# IrrE N-terminal-like domain: minibinder interface notes

The target is an IrrE N-terminal-like domain-containing protein from bacteria. The binder is a minibinder of 70 residues.

Target sequence: MMPTRVPNQLEFFFLREDKRDQRRFILTPPLSQHRFCGKLLEKLNYVERFFPELRGTTIKVGLTRAASGMAIPGGTEVWFNPSRVCYHTIAHELVHLLQGSNGIPRGEKSCDVFSLARDWTLNDTLPNYVKIPAAFHDPLGRIPEAKAKLIFAVASGAVAIRAAGLRNYIAFFEKELARLGG

Starting binder sequence: KVTAATFKALGKLGRELGFDDVNDEDESEEERRERERRRRRREERGLEPTDDEQMAFLRQLFAAWLELQQ

## The site

The binder sits on two target helices and the loop joining them. The first helix offers a small, greasy surface (Gly157, Ala160, Ile161, Ala163, Ala164). The loop runs through Gly165, Leu166, Arg167 and Asn168. The second helix brings Ala171 and Phe172, then the charged Lys175, Glu176 and Arg179. Arg106, on a separate loop, lies at the edge.

The binder answers with helix 1, an acidic loop, and helix 3, while Glu31 reaches in from helix 2. Structures and effects here are all computed, not measured: each reported effect rests on how a structure prediction model scores the interface. Each variant is built on the working design, the best one so far.

## The acidic loop and the face of helix 1

Should Asp24Glu, Glu31Met and Arg59Pro be adopted together, the target is predicted to be held far more weakly, so the working design stays as it is. In that design, loop residue Asp24 forms salt bridges with the target's Arg162 and Arg167, Glu31 forms another with Arg167, and Arg59 on helix 3 pairs with Glu176. The variant's pose is too uncertain to read new contacts. Proline tends to break helices, which may be part of the trouble.

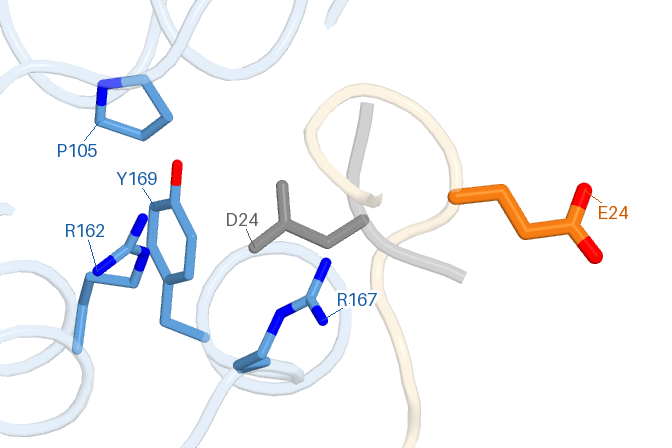
Close-up of Asp24Glu with the target's Pro105, Arg162, Arg167 and Tyr169; the old side chain is gray, the new one orange and the target's residues blue. The close-ups each come from a single predicted structure, whose polar contacts are dashed; the discussion ignores those that don't recur across predictions.

Scoring of Phe7Val, Gly14Ile and Glu31Tyr against the target places the variant far below the working design, which is kept. Phe7 on helix 1 lies against the target's Ala160 and Ala164, Gly14 just brushes Leu166, and Glu31 pairs with Arg167. The new contacts can't be trusted here either. Tyrosine carries no negative charge for Arg167, a plausible cost.

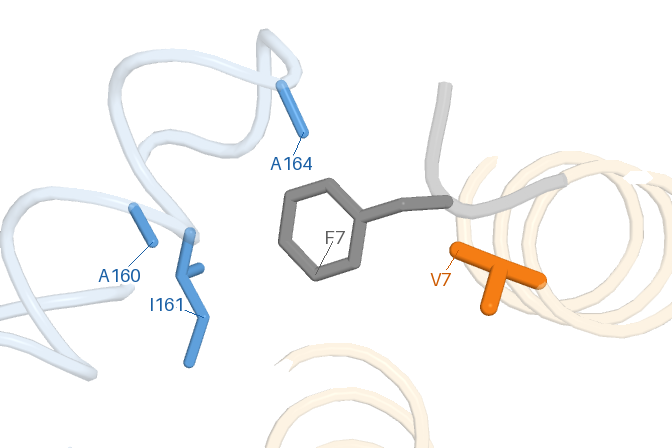
Close-up of Phe7Val with the target's Ala160, Ile161 and Ala164.

Phe7Tyr, Glu27Ile and Leu58Phe are together expected to weaken binding, and none is carried forward. Tyr7 still touches the target's Ala164 and hydrogen-bonds to the backbone of Ala160. Ile27 nearly loses Arg167, which Glu27 had covered. Phe58, on helix 3, keeps Leu58's contacts with Leu166, Asn168 and Phe172 and adds Ile161. Nearby, the binder's Glu25 takes over the salt bridges to Arg162 and Arg167 that Asp24 gives up. Contacts are mostly traded, and they don't explain the drop.

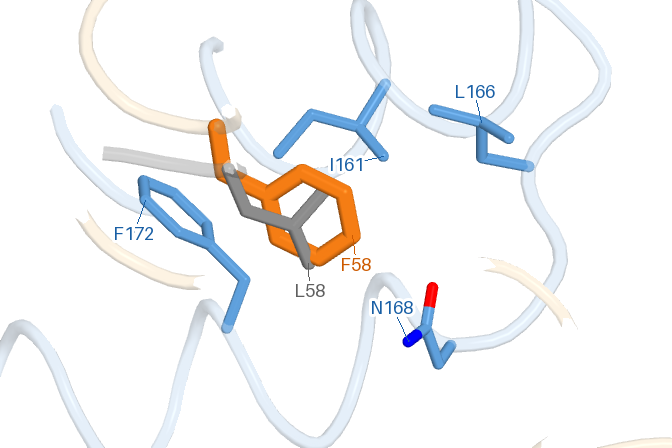
Close-up of Leu58Phe with the target's Ile161, Leu166, Asn168 and Phe172.

Gly11Trp, Asp20Tyr and Trp65Met appear strongly detrimental to predicted binding, and the working design is unchanged. Gly11 sits on helix 1 close to the target's Ala164 and Leu166, Asp20 rests on Leu166 from the loop, and Trp65 covers Gly157 and Ala160 from helix 3. No reliable pose emerges for the variant. Tryptophan is far larger than glycine, so crowding at position 11 is a reasonable suspicion.

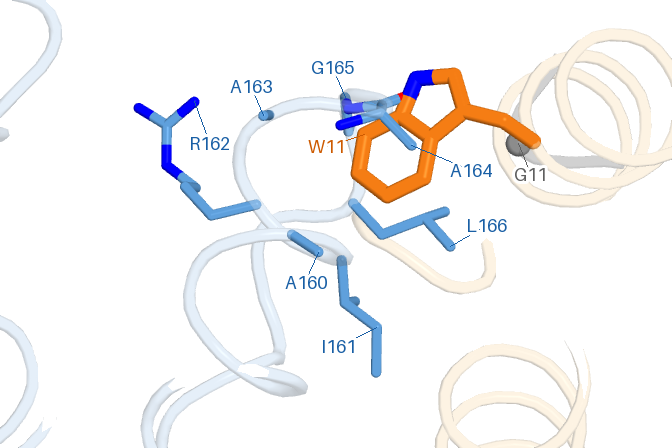
Close-up of Gly11Trp, laid onto the earlier design's pose, with target residues from Ala160 to Leu166.

Should Phe7Ser, Arg15Tyr and Asp24Glu be adopted, the target is predicted to be held far more weakly, so all three are dropped. Phe7 and Asp24 have the roles described above, and Arg15 on helix 1 lies along the target's Gly165 and Leu166. The model is again too unsure to show what replaces them. Serine is small and polar, a likely poor stand-in for phenylalanine against alanines.

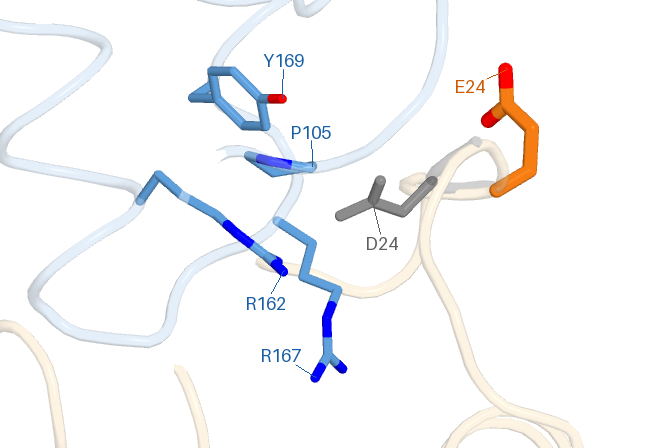
Close-up of Asp24Glu with the target's Pro105, Arg162, Arg167 and Tyr169.

## The helix 3 core and the loop rim

Scoring of Val22Glu, Leu61Val and Phe62Val against the target places the variant above the working design, and all three substitutions are carried forward. On helix 3, Val61 keeps Leu61's contact with the target's Ile161. Val62 gives up Ala153 and Val154, keeps Gly157 and Phe172, and gains Ile161. In the loop, Glu22 only grazes its surroundings, where Val22 had covered Asn168. The binder's Met55 now reaches Phe172 and Glu176, and Leu58 reaches Ile161, while Gln54 loses its hydrogen bond to Asn168. The smaller valines may let helix 3 settle differently, though no single substitution can be credited.

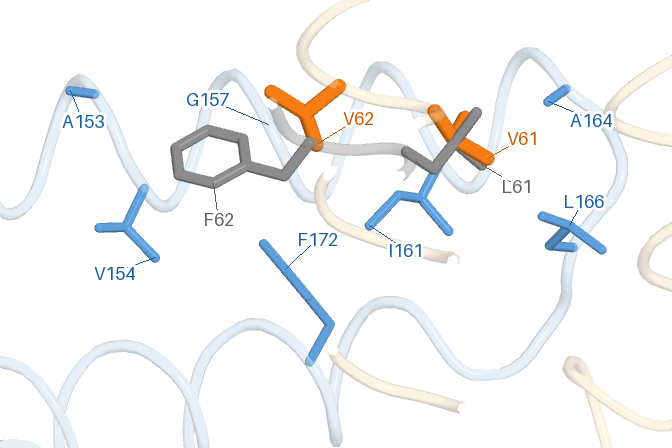
Close-up of Phe62Val and Leu61Val with the target's Ala153, Val154, Gly157, Ile161, Ala164, Leu166 and Phe172.

Gly14Ile, Asp26Gln and Glu27Gln are expected to weaken binding greatly, and the working design holds. Ile14 gains real contact with the target's Leu166. Gln26 loses Pro105, however, and Gln27 loses Arg167. Asp24's salt bridges to Arg162 and Arg167 vanish too, only partly offset by a new one from Asp20 to Arg167. Removing two negative charges beside arginines probably hurts.

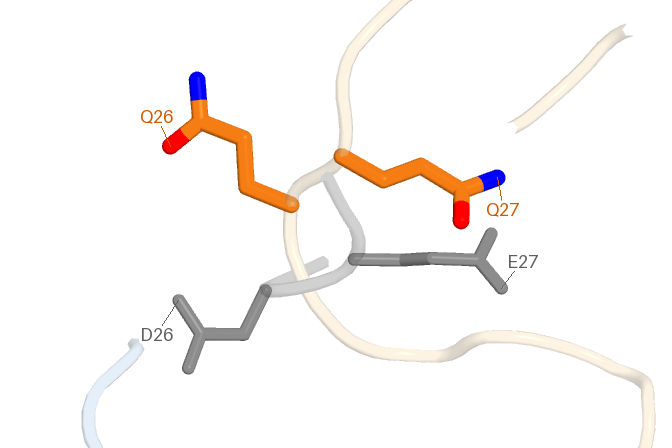
Close-up of Asp26Gln and Glu27Gln, with the old binder laid onto the new pose and no target residue near enough to be drawn.

Glu22Met, Glu25Lys and Trp65Val appear strongly detrimental to predicted binding, and none is kept. Met22 covers the target's Arg167 and Asn168 better than Glu22 did, and Val65 stays on Ala160. Glu25, in the loop, had lain on Gly107 and hydrogen-bonded to the backbone of Lys109; Lys25 merely skims Arg106 and Gly107. A positive charge so near Arg106 is probably unwelcome.

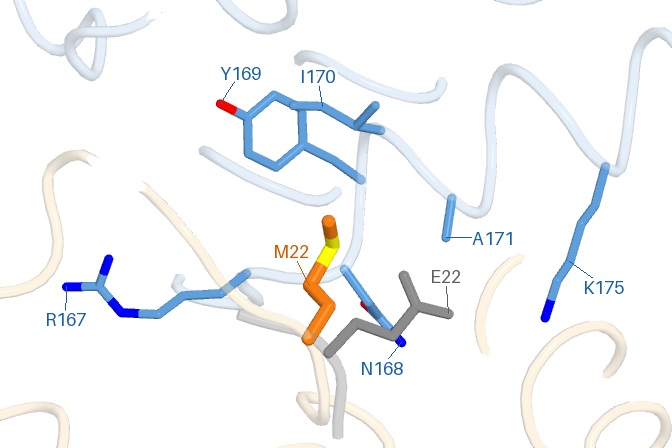
Close-up of Glu22Met with the target's Arg167, Asn168, Tyr169, Ile170, Ala171 and Lys175.

Should Lys8His, Phe57Leu and Leu58Gln be adopted, the target is predicted to be held far more weakly; the working design stands. Position 8 on helix 1 has no steady target contact before or after. Leu57, on helix 3, loses Phe57's faint touch on the target's Leu166. Gln58 keeps Ile161 and Phe172 and hydrogen-bonds to Asn168, including its backbone. Burying a polar side chain among greasy ones has a cost that those bonds may not repay.

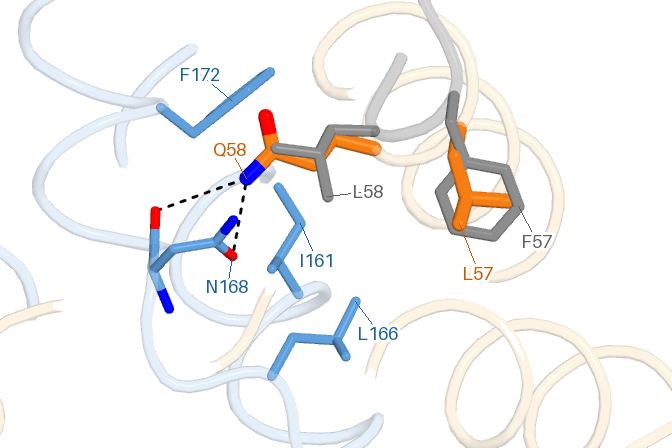
Close-up of Leu58Gln and Phe57Leu with the target's Ile161, Leu166, Asn168 and Phe172.

Scoring of Arg15Ala, Asp20Asn and Val62Ala against the target places the variant below the working design, which is retained. Ala15 loses Arg15's hydrogen bond to the backbone of the target's Ala164 and only grazes Leu166. Asn20 stays on Leu166 and adds Arg167. Ala62 holds Gly157 but lets go of Ile161 and Phe172. The short alanines plausibly leave too much surface uncovered.

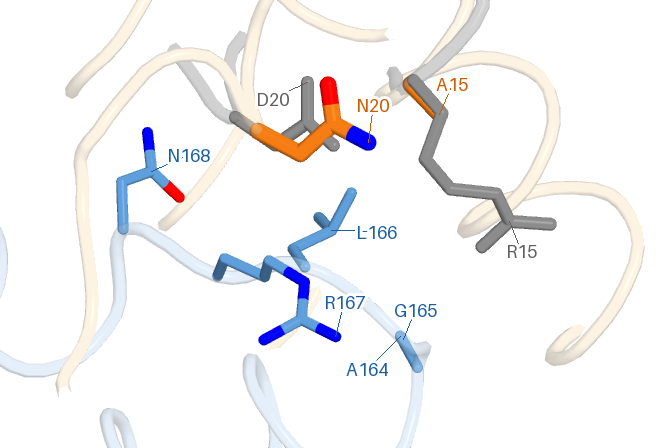
Close-up of Asp20Asn and Arg15Ala with the target's Ala164, Gly165, Leu166, Arg167 and Asn168.

## The interface edge

Leu47Thr, Glu48Gln and Gln54Lys are together expected to improve binding, and all three join the working design. None of these positions, two in a loop and one on helix 3, steadily touches the target before or after. Elsewhere, the binder's Asp20 gains a hydrogen bond to the backbone of the target's Arg167 and Val61 gains Leu166, while Glu27 and Glu31 both let go of Arg167. These mixed shifts don't explain the gain.

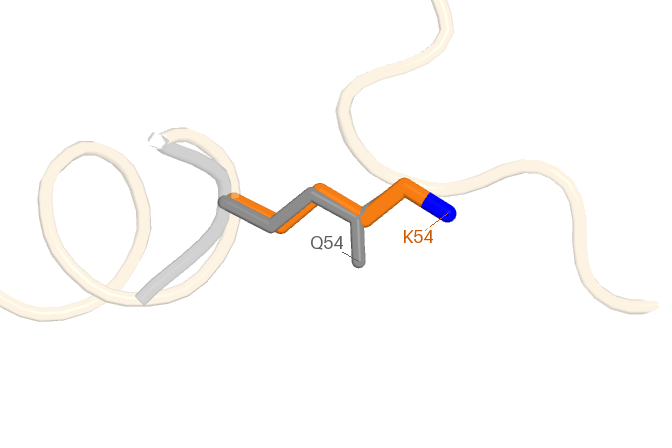
Close-up of Gln54Lys, with no target residue near enough to be drawn.

Ala4Leu, Lys12Ala and Trp65Tyr appear inconsequential for predicted binding, so the working design is left alone. Leu4 finds no steady partner on the target, and Ala12, also on helix 1, brushes Ala164 just as Lys12 did. Tyr65 still lies on Ala160. Tyrosine is aromatic like tryptophan, which may be why it can fill the same role.

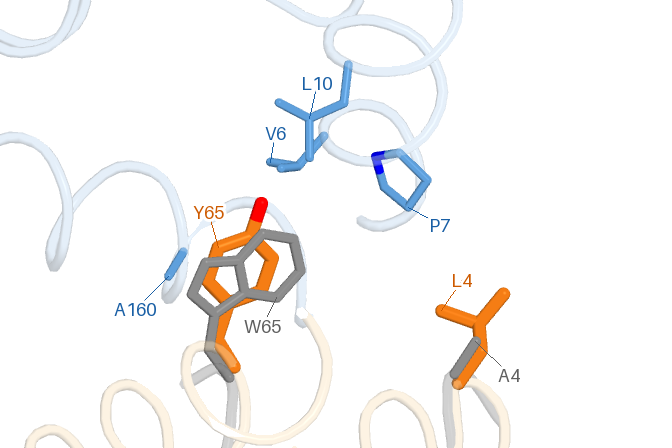
Close-up of Trp65Tyr and Ala4Leu, with the old binder laid onto the new pose and the target's Val6, Pro7, Leu10 and Ala160.

## Around the Leu166 to Asn168 turn

Should Gly11Ile, Asn23Thr and Leu58Ile be adopted, the target is predicted to be held far more weakly, and all three are set aside. Ile11 lies on the target's Gly165, Thr23 loses a slight touch on Arg167, and Ile58 keeps Asn168 and Phe172 but not Ile161. The binder's Phe7 also loses Ala163, and Phe19 loses its backbone hydrogen bond to Asn168. Extra bulk at Gly11 may be disturbing how helix 1 sits.

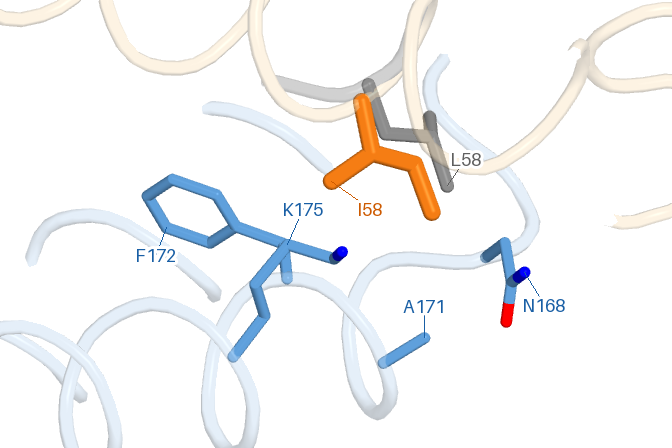
Close-up of Leu58Ile, with the old binder laid onto the new pose and the target's Asn168, Ala171, Phe172 and Lys175.

Scoring of Gly11Gln, Phe19Ala and Asp24Asn against the target places the variant far below the working design, which remains in place. Gln11 gains a hydrogen bond to the backbone of the target's Ala164, and Ala19 keeps the backbone bond to Asn168. Asn24 loses the salt bridge to Arg167 and shifts to Ile170. Being neutral, asparagine can't replace that charge pairing, a likely part of the loss.

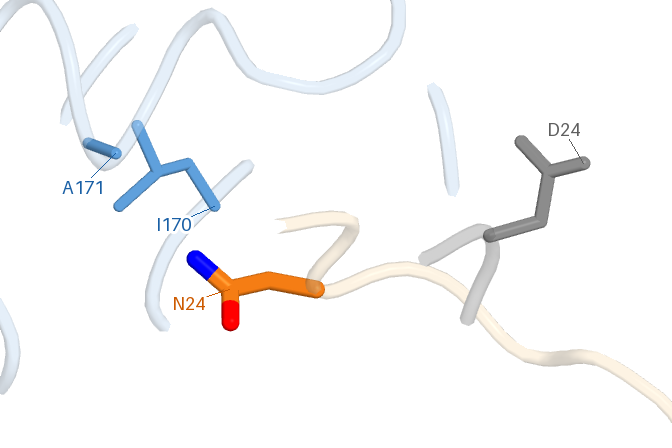
Close-up of Asp24Asn, with the old binder laid onto the new pose and the target's Ile170 and Ala171.

Gly11Tyr, Phe19Leu and Asp20Arg are expected to weaken binding greatly, and none is carried forward. Tyr11 covers the target's Gly165, but Leu19 has no steady contact. Asp20 had touched Leu166, Arg167 and Asn168 and hydrogen-bonded to the backbone of the last two; Arg20 only skims Leu166. An arginine facing Arg167 probably meets repulsion.

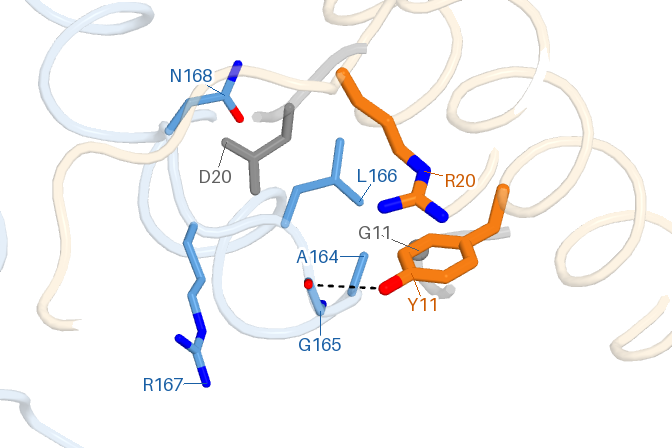
Close-up of Asp20Arg and Gly11Tyr with target residues from Ala164 to Asn168.

Phe19Leu, Glu22Asp and Val62Phe appear detrimental to predicted binding, and the working design is kept. This time Leu19 retains the backbone bond to the target's Asn168, and Asp22 adds a hydrogen bond to the same residue. Phe62 gains Val154 and Glu176 but loses Ile161. The binder's Met55 leaves Glu176 and Arg59 leaves Arg179. The larger Phe62 may be shifting its helix 3 neighbours.

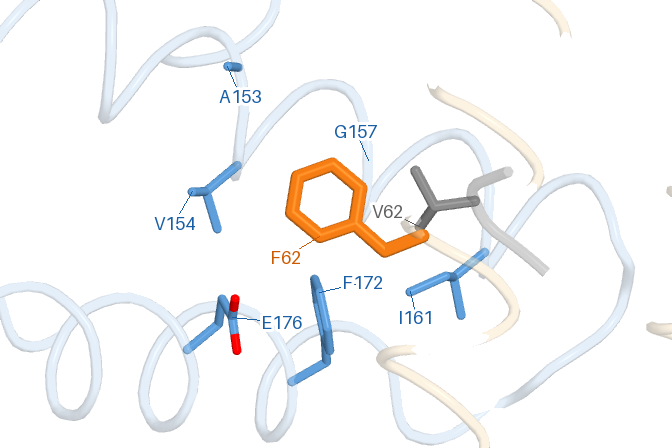
Close-up of Val62Phe with the target's Ala153, Val154, Gly157, Ile161, Phe172 and Glu176.

Should Lys12Arg, Glu25Gln and Leu58Val be adopted, the target is predicted to be held more weakly, so they are not taken up. Arg12 brushes the target's Ala164 as before, and Gln25 settles more fully on Arg106, where Asp26 also gains a salt bridge. Val58 keeps Ile161 and Phe172 but no longer reaches Asn168. Valine is shorter than leucine, which fits that loss.

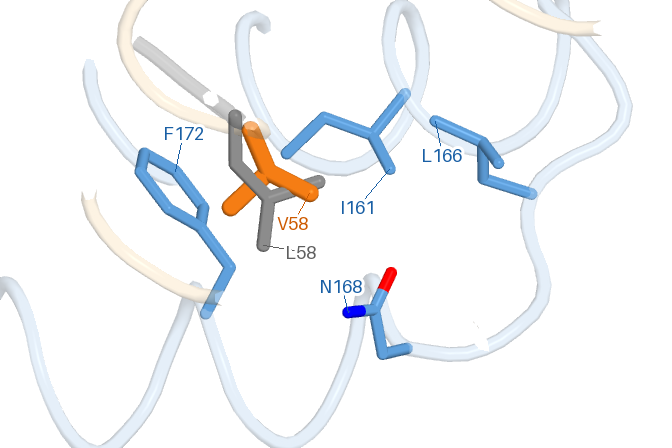
Close-up of Leu58Val with the target's Ile161, Leu166, Asn168 and Phe172.

Scoring of Arg15Lys, Glu25Arg and Val61Ser against the target places the variant far below the working design, which stands unchanged. Lys15 moves from the target's Leu166 to Arg167, a residue of like charge. Arg25 lies on Gly107, and Ser61 only skims Ile161 and Leu166, which Val61 had covered. The crowding of positive charge near Arg167 is one likely cost.

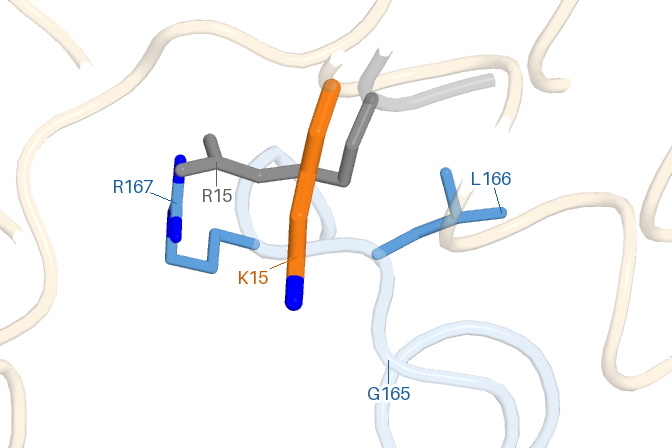
Close-up of Arg15Lys with the target's Gly165, Leu166 and Arg167.

The best design overall is therefore the starting binder with Val22Glu, Leu61Val, Phe62Val, Leu47Thr, Glu48Gln and Gln54Lys. It is predicted to bind far better than the start.

Final binder sequence: KVTAATFKALGKLGRELGFDDENDEDESEEERRERERRRRRREERGTQPTDDEKMAFLRQVVAAWLELQQ

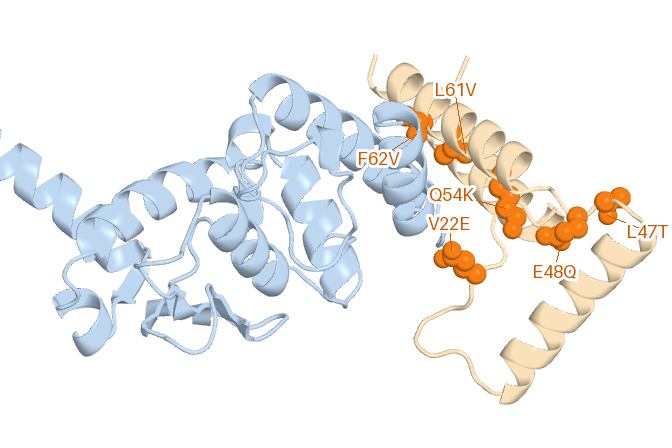
The whole final complex, with the target in pale blue, the binder in pale orange and the side chains that differ from the start as orange spheres.

## What this target wants from a binder

Every variant combines three substitutions, so these lessons are what the predictions favor, not proof for any single residue.

On helix 3, they favor a close-fitting greasy face. Leu58 covers Ile161, Asn168 and Phe172, and variants replacing it with Phe, Gln, Ile or Val all score lower. Position 62 seems to suit a mid-sized valine: variants with alanine or phenylalanine there fall behind. Val61 suits Ile161 and Leu166, and Met55 adds cover over Phe172. Position 65 seems to accept either Trp or Tyr on Ala160, while variants with Met or Val do poorly.

On helix 1, keep Phe7 against the alanines and Arg15 along Leu166. Leave Gly11 and Gly14 small, since every variant with a larger residue at either position scores far lower, even when it gains contacts.

In the loop, keep acidic side chains near the target's arginines. Asp24 pairs with Arg167, and even glutamate in its place appears only in poor variants. Asp20 serves the turn from Leu166 to Asn168. Avoid positive charge at positions 20 and 25. Not every salt bridge is essential, though: Glu31 loses its pairing with Arg167 in a variant that improves.

Finally, residues away from the contact surface can still matter. Substitutions at positions 47, 48 and 54 accompany a predicted gain that the contacts leave unexplained.